The target is a bacterial multi-ubiquitin domain-containing protein.

Target sequence: MEKHSNKQIIDDIIDLEQYAKKGEKPPKGKRYRIRIDKDYYVVDVSEMTGREILVLAGKTPPERFRLDQKLKGGATQKIELSDIVDLTTPGMERFMTLPLDQTEGGV

Starting minibinder sequence: QSPAELERAIEDALAVRTQLPRNPDEVPDPALYAELERQSDRLRALYRRFKAVEGRDEALNREIERAMRDFERALAAYRRAANQ

The predicted pose of the binder on its target:
């Protein structure tokens, strides 16, 4: 009689927003779920340039957008296109984008 | 090609990679996807070295140019398979 054994799978997606909500440092892994504005994305890298983040979010050309990172503790930090962002930075909650050619919108 | 031009070319290549599907169920060929991932990882490691020496290492720059051609070849193969 054959028996099936469970194999431990290491390919879990690491949810960065969940770790930030818990106040825990994200572990190293193969895939990360990140939030950009209100949407979620899965990436298979632990570092991204600001350009990569904007392109992933469909903000093209990236030169027309501002990118910010929100960290636990209230600070927001501008990310330049050529900056290399470590996705496993403790407290990393989300990224936020803003078009640079804004007209004033409704009140 | 100047160091500034090479820097931008690497950044553009990495950004193009981010537009591709990341859902394993939607990749046309796992081997082509794995090759593209490997070439992308190689470029990212070379980019860190390039920035550390501010583009002043000519042997590194030649290695980067070869890696760029390898990446472009892998990307083209992946795209052909995805368009079948």
């Amino acid at each position: 009689m054959e028996k099936h054994s469970n194999k431990q799978i290491i390919d879990d997606i690491i949810d960065l927003e969940q770790y930030a909500k818990k106040g825990e440092k994200p572990p190293k892994g193969k895939r990360y779920r990140i939030r950009i504005d209100k949407d979620y994305y899965v990436v298979d890298v632990s570092e991204m340039t600001g350009r990569e983040i904007l392109v992933l979010a469909g903000k093209t050309p990236p030169e027309r957008f501002r990118l910010d990172q929100k960290l636990k503790g209230g600070a927001t930090q501008k990310i330049e296109l050529s900056d290399i962002v470590d996705l496993t930075t403790p407290g990393m909650e989300r990224f936020m984008t803003l078009p640079l050619d804004q007209t004033e919108g409704g009140v | 090609q100047s160091p500034a031009e090479l820097e931008r070319a690497i950044e553009d290549a990495l950004a193009v990679r981010t537009q591709l599907p990341r859902n394993p169920d939607e990749v046309p060929d796992p081997a082509l996807y794995a090759e593209l991932e490997r070439q992308s990882d190689r470029l990212r490691a070379l980019y860190r070295r390039f920035k550390a020496v501010e583009g002043r290492d000519e042997a590194l720059n030649r290695e980067i140019e070869r890696a760029m051609r390898d990446f472009e070849r892998a990307l083209a193969a992946y795209r052909r398979a995805a368009n079948q």

All structures and binding outcomes here are computational predictions, and none has been measured.

Q: In the starting design, A15 on the binder's first helix rests against the target's V55. Would the A15E mutant be a stronger or a weaker candidate for binding?

A: Weaker, by prediction. The mutant cannot be placed reliably on the target, so its contacts are unknown. A charged glutamate is probably a poor neighbour for the nonpolar valine.

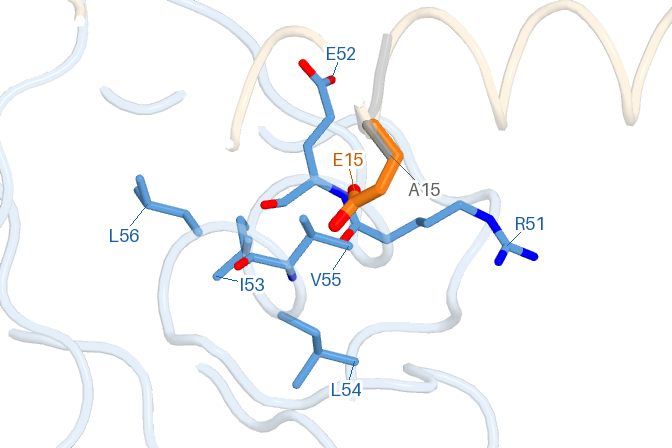
A15E on the earlier design's pose, with the old side chain gray, the new one orange and target residues, including R51, E52 and V55, blue. Each close-up shows one of several predicted models, with close polar atoms joined by dashes; the discussion ignores those that don't recur across predictions.

Q: L14, on the same binder helix, lies against the target's E52. Does L14H weaken or strengthen the association?

A: It is predicted to weaken it, leaving the binding arrangement uncertain. Leucine can cover the hydrocarbon stem of a glutamate, which a flat, polar histidine ring may do less well.

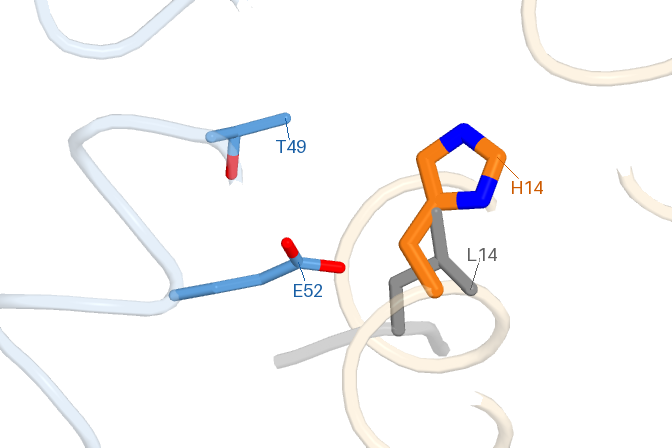
L14H beside the target's T49 and E52.

Q: R17 on the binder's first helix forms a salt bridge with the target's D44. What is the expected binding outcome of R17D?

A: Probably diminished binding. No dependable structure of the complex emerges, but reversing the charge would be expected to turn attraction to D44 into repulsion.

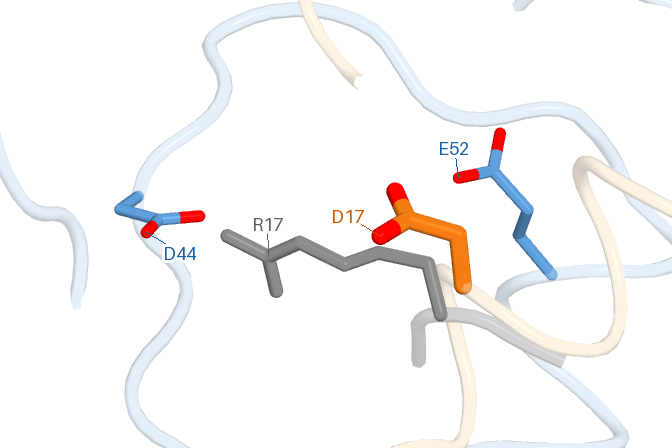
R17D on the earlier pose, with the target's D44 and E52.

Q: L14V shortens the binder side chain that contacts the target's E52. Is predicted binding increased, decreased or unchanged?

A: Decreased, and the mutant's placement is unclear. Being nonpolar is apparently not enough here: valine has less reach than leucine, and its branching near the backbone suits a helix less well.

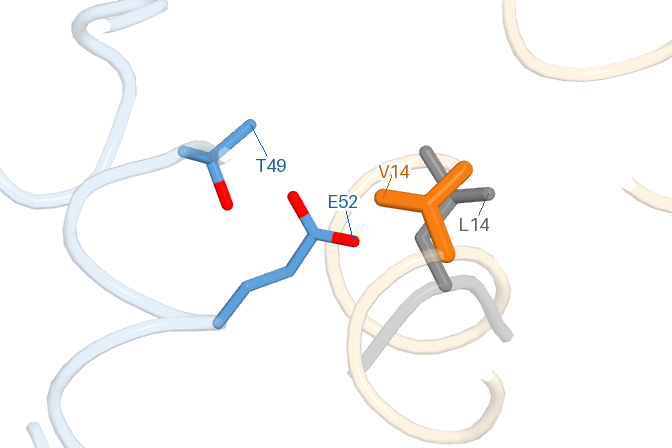
L14V beside the target's T49 and E52.

Q: The binder's E11, on the first helix, makes a salt bridge with the target's R51 and touches its S82. Would E11K make a stronger or a weaker candidate?

A: A weaker one, the prediction suggests, with no trustworthy contacts to inspect. Lysine would remove the salt bridge and bring a positive charge toward R51, which likely accounts for the loss.

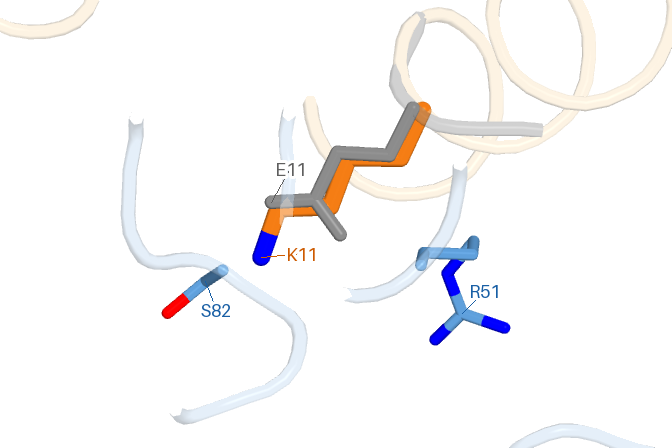
E11K on the earlier pose, with the target's R51 and S82.

Q: On the binder's second helix, R44 leans on the target's V45 and forms a salt bridge with its E52. Does R44Y weaken or strengthen the association?

A: It weakens the modelled association, and the binder finds no clear position. Tyrosine offers a surface for packing, but it lacks the positive charge that E52 seems to call for.

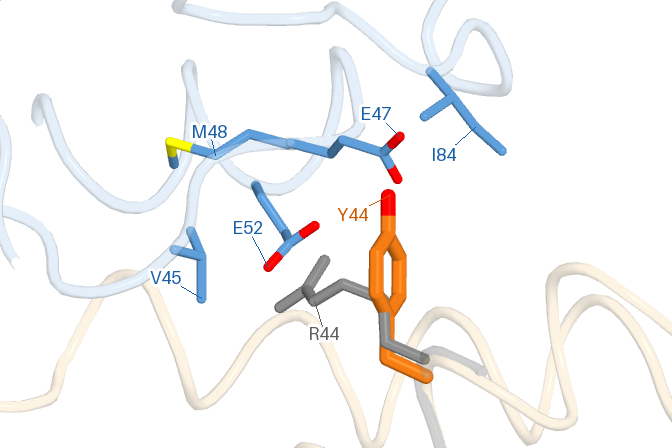
R44Y on the earlier pose, with target residues including V45, E47 and E52.

Q: R17H puts histidine in place of the binder arginine paired with the target's D44. What is the expected binding outcome?

A: Probably poorer binding, with the geometry of the complex unresolved. Histidine is shorter and mostly uncharged at neutral pH, so it is unlikely to maintain the salt bridge. The starting design remains the current lead.

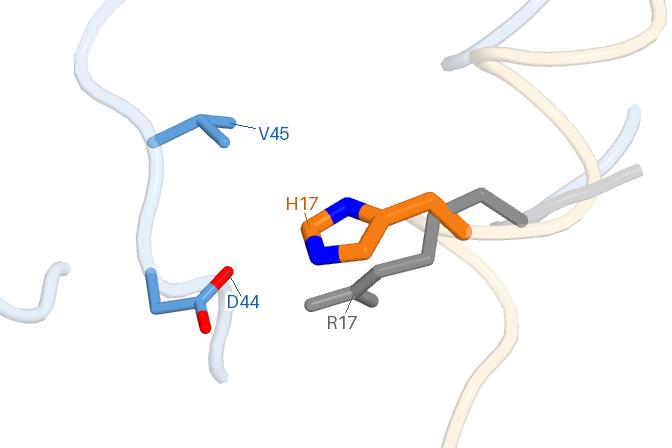
R17H beside the target's D44 and V45.

Q: R22, in the loop after the binder's first helix, touches the target's V42 and V43 and hydrogen-bonds to the backbone of V42. Is binding increased, decreased or unchanged by R22L?

A: Increased, as computed, and this mutant becomes the current lead. L22 lies against the target's D44, and its backbone hydrogen-bonds to the target's R31. Elsewhere, the binder's E11 gains packing against the target's R51, and the binder's E37 is no longer close to the like-charged D44. A smaller, uncharged side chain may let the loop settle more comfortably, though the benefit could also come from these other shifts.

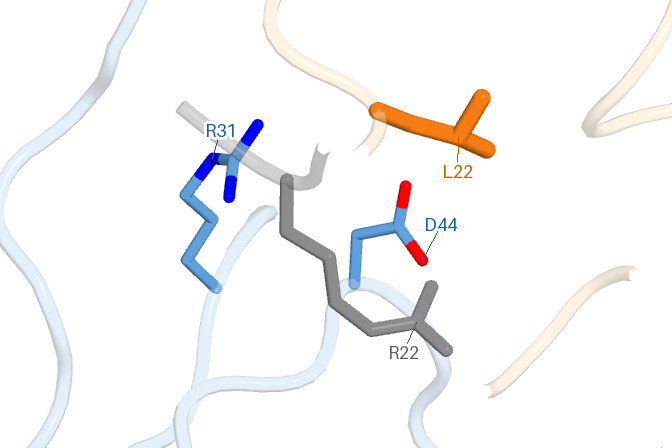
R22L with the target's R31 and D44, the old binder laid onto the new pose.

Q: In the current lead, which carries R22L, the binder's R44 contacts the target's E47, hydrogen-bonds to that residue's backbone and pairs with the target's E52. Would R44Y be a stronger or a weaker candidate in this background?

A: Far weaker, by prediction, and without a reliable bound structure. The altered loop apparently cannot make up for losing an arginine that provides both a salt bridge and a hydrogen bond.

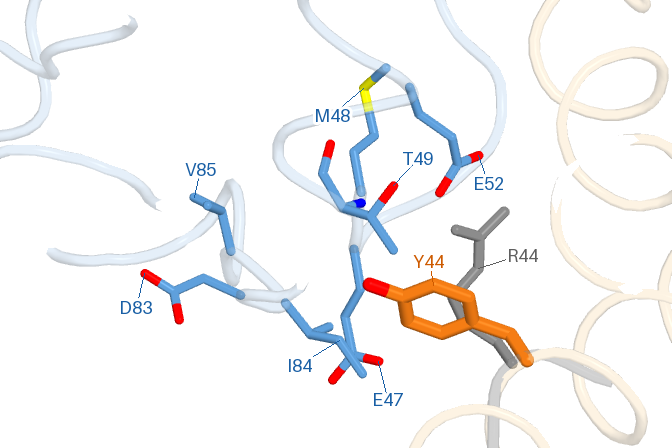
R44Y on the earlier pose, with target residues including E47, E52 and I84.

Q: The binder's R17 still pairs with the target's D44 in the current lead. Does R17W weaken or strengthen the association?

A: It is predicted to weaken it greatly, and where the mutant would sit is unclear. Tryptophan is large but neutral, which suggests that bulk cannot stand in for the charge pair.

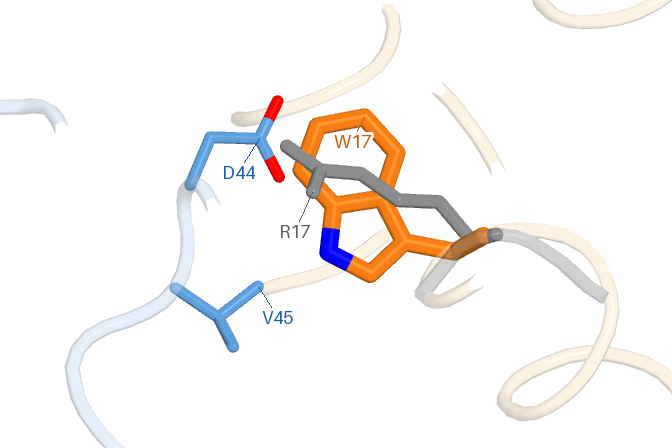
R17W on the earlier pose, with the target's D44 and V45.

Q: R48 on the binder's second helix forms a salt bridge with the target's E47 and rests on its I84. What is the expected binding outcome of R48V?

A: Probably much diminished binding. The new contacts cannot be established, but valine has no charge to offer E47 and may be too short to reach I84.

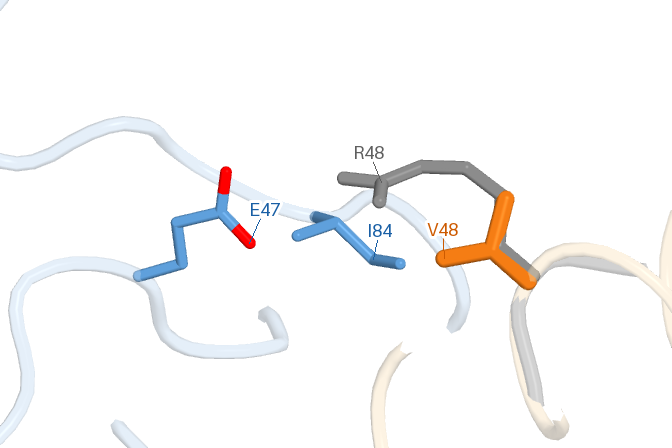
R48V on the earlier pose, with the target's E47 and I84.

Q: Y33 on the binder's second helix hydrogen-bonds to the target's D44. Is binding increased, decreased or unchanged by Y33I?

A: About unchanged in the prediction. I33 makes no consistent contact with the target, while the backbone of the binder's L22 gains a hydrogen bond to D44. Either the tyrosine's bond contributes little or the new one offsets its loss. The change is not carried forward.

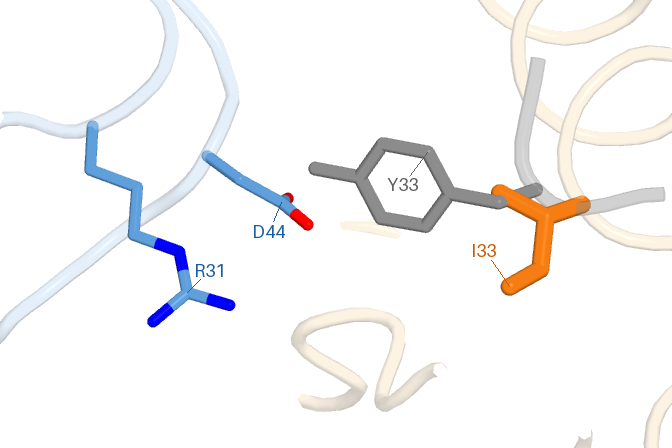
Y33I with the target's R31 and D44.

Q: The binder's E11 lies along the target's R51 and forms a salt bridge with it. Would E11D make a stronger or a weaker candidate?

A: Weaker, as modelled, with an uncertain fit to the target. Aspartate keeps the charge but is one carbon shorter. Taken with E11K, this suggests that the position needs both a negative charge and enough reach.

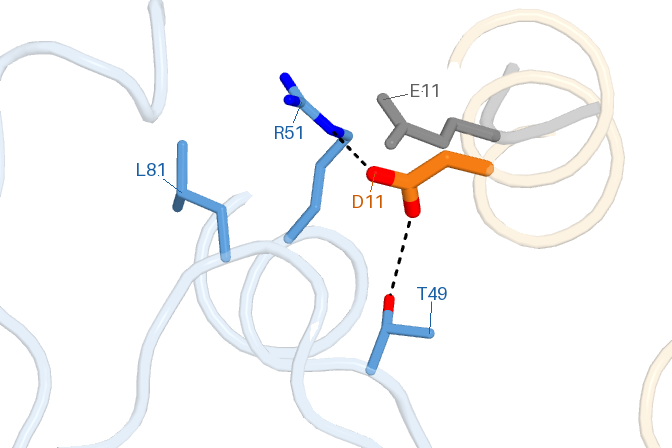
E11D with the target's T49, R51 and L81.

Q: R17Y places tyrosine where the binder's arginine meets the target's D44. Does it weaken or strengthen the association?

A: It sharply weakens the predicted association, and no convincing complex results. Aspartate, histidine, tryptophan and tyrosine differ widely, yet none supplies a long, positively charged side chain, the likely requirement opposite D44.

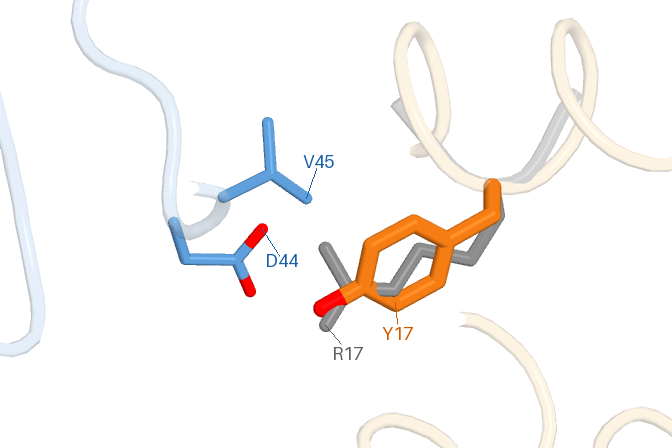
R17Y on the earlier pose, with the target's D44 and V45.

Q: The binder's R44 links the target's E47 backbone and E52 side chain. What is the expected binding outcome of R44W?

A: Probably a large loss of binding, with the binder's position left in doubt. Like tyrosine, tryptophan gives up the salt bridge, and its rigid rings may fit poorly where a flexible arginine lies.

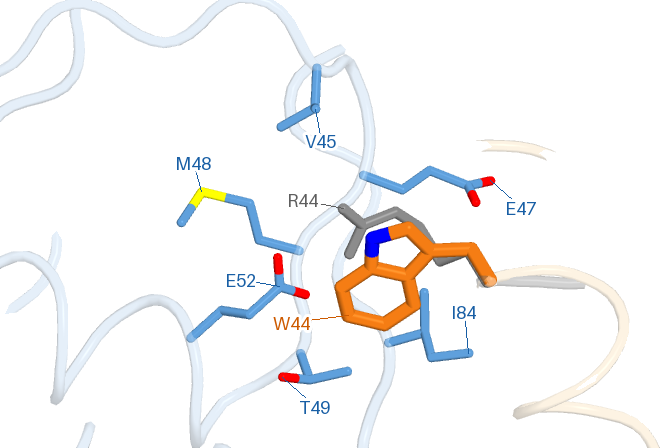
R44W on the earlier pose, with target residues including V45, E47 and E52.

Q: K51, further along the binder's second helix, touches the target's S82. Is binding increased, decreased or unchanged by K51T?

A: Greatly decreased, by prediction, and the mutant has no well-defined placement. Threonine is shorter and less favourable in a helix, but the modest contact with S82 does not by itself explain so large a drop.

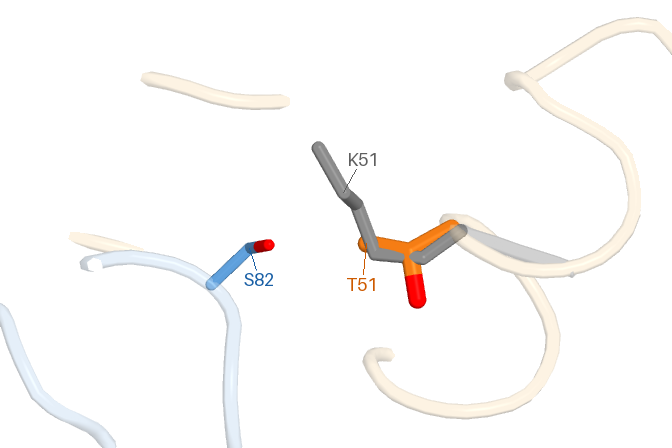
K51T on the earlier pose, with the target's S82.

Q: In the current lead, the binder's A15 only grazes the target's E52 and V55. Would A15V be a stronger or a weaker candidate?

A: Far stronger, the prediction indicates, so R22L+A15V becomes the current lead. V15 nestles against R51, E52 and V55 on the target's helix. Valine probably fills space that alanine leaves empty, without the charge that glutamate brings.

Other contacts shift too. The binder's T18 trades its hydrogen bond to the target's E52 for packing against it, and leaves the target's M48. The binder's K51 reaches the target's I84, the binder's E11 loses its packing against the target's R51, and the binder's E37 is again near the target's D44.

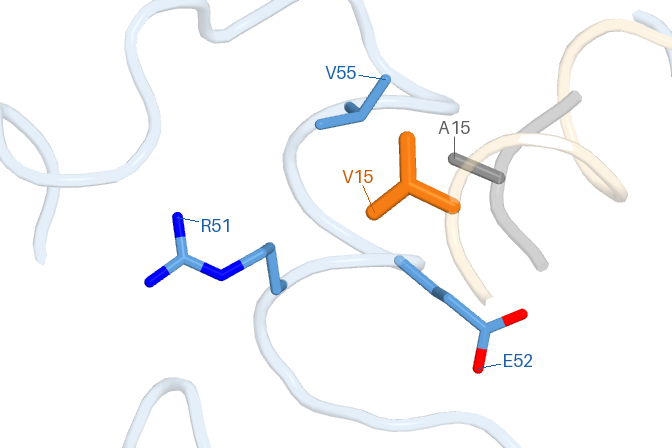
A15V beside the target's R51, E52 and V55.

Q: E37 on the binder's second helix sits close to the target's D44, and both are negatively charged. Does E37L weaken or strengthen the association?

A: It strengthens the modelled association, making R22L+A15V+E37L the current lead. L37 has only a glancing contact with D44, and the binder's L22 loses a contact with the target's V43. The gain therefore seems to come from relieving repulsion more than from new packing.

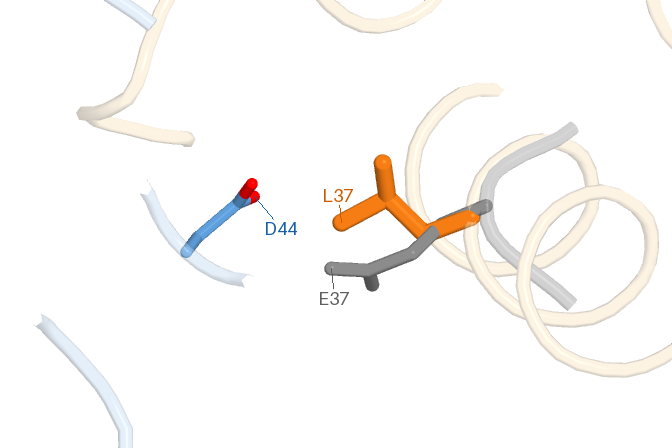
E37L with the target's D44.

Q: The binder's L14 still rests against the target's E52. What is the expected binding outcome of L14A?

A: Probably diminished binding, so leucine stays. A14 still touches E52, and the binder's R17 gains contact with the target's V45. However, the target's M1 loses its packing with the binder's R17 and T18 and its backbone hydrogen bond with the binder's L20. Together with the histidine and valine mutants, this suggests that leucine's size and shape help seat the first helix.

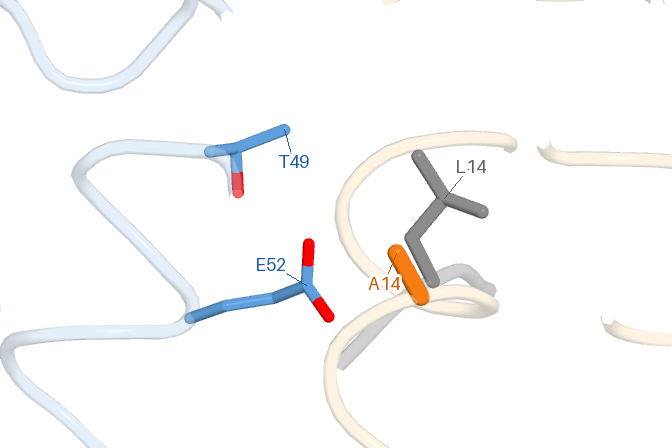
L14A beside the target's T49 and E52.

The best design of the series is R22L+A15V+E37L, which has a confidently modelled interface and is predicted to bind far better than the start.

Its sequence: QSPAELERAIEDALVVRTQLPLNPDEVPDPALYAELLRQSDRLRALYRRFKAVEGRDEALNREIERAMRDFERALAAYRRAANQ

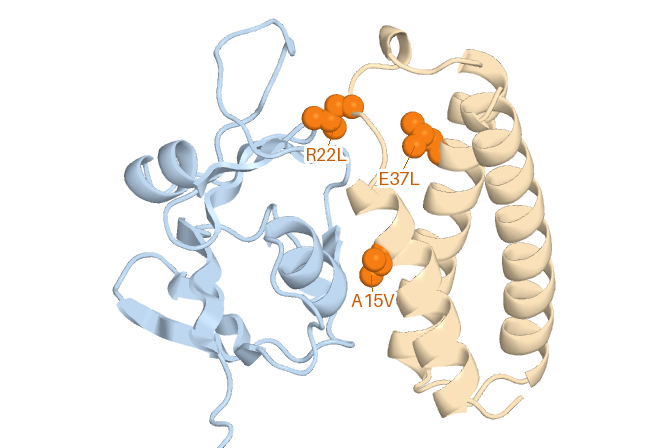
The whole final complex, with the target pale blue, the binder pale orange and the side chains that differ from the start as orange spheres.

Against this target, the predictions favour long, positive side chains facing the acidic residues: the binder's R17, R44 and R48 pair with the target's D44, E52 and E47, respectively. The target's R51 is best met by a glutamate at binder position 11. The binder's Y47 and K51 both contact the target's S82 and I84; lysine is preferred to threonine at 51, while Y47 is untested.

Around these charge pairs, the predictions favour nonpolar side chains of a fitting size. On the binder, that means valine at 15 against the target's helix, leucine at 14 over the target's E52, and leucine at 22 against the target's M1, E2, V42 and D44. An uncharged leucine also suits binder position 37, while position 33 accepts either tyrosine or isoleucine.

They argue against acidic residues at binder positions 15, 17 and 37, against reversing the charge at 11, and against exchanging the arginines at 17, 44 and 48 for the aromatic or short side chains tried there. Even shortening a side chain while keeping its chemistry, as in E11D or L14V, lowers predicted binding.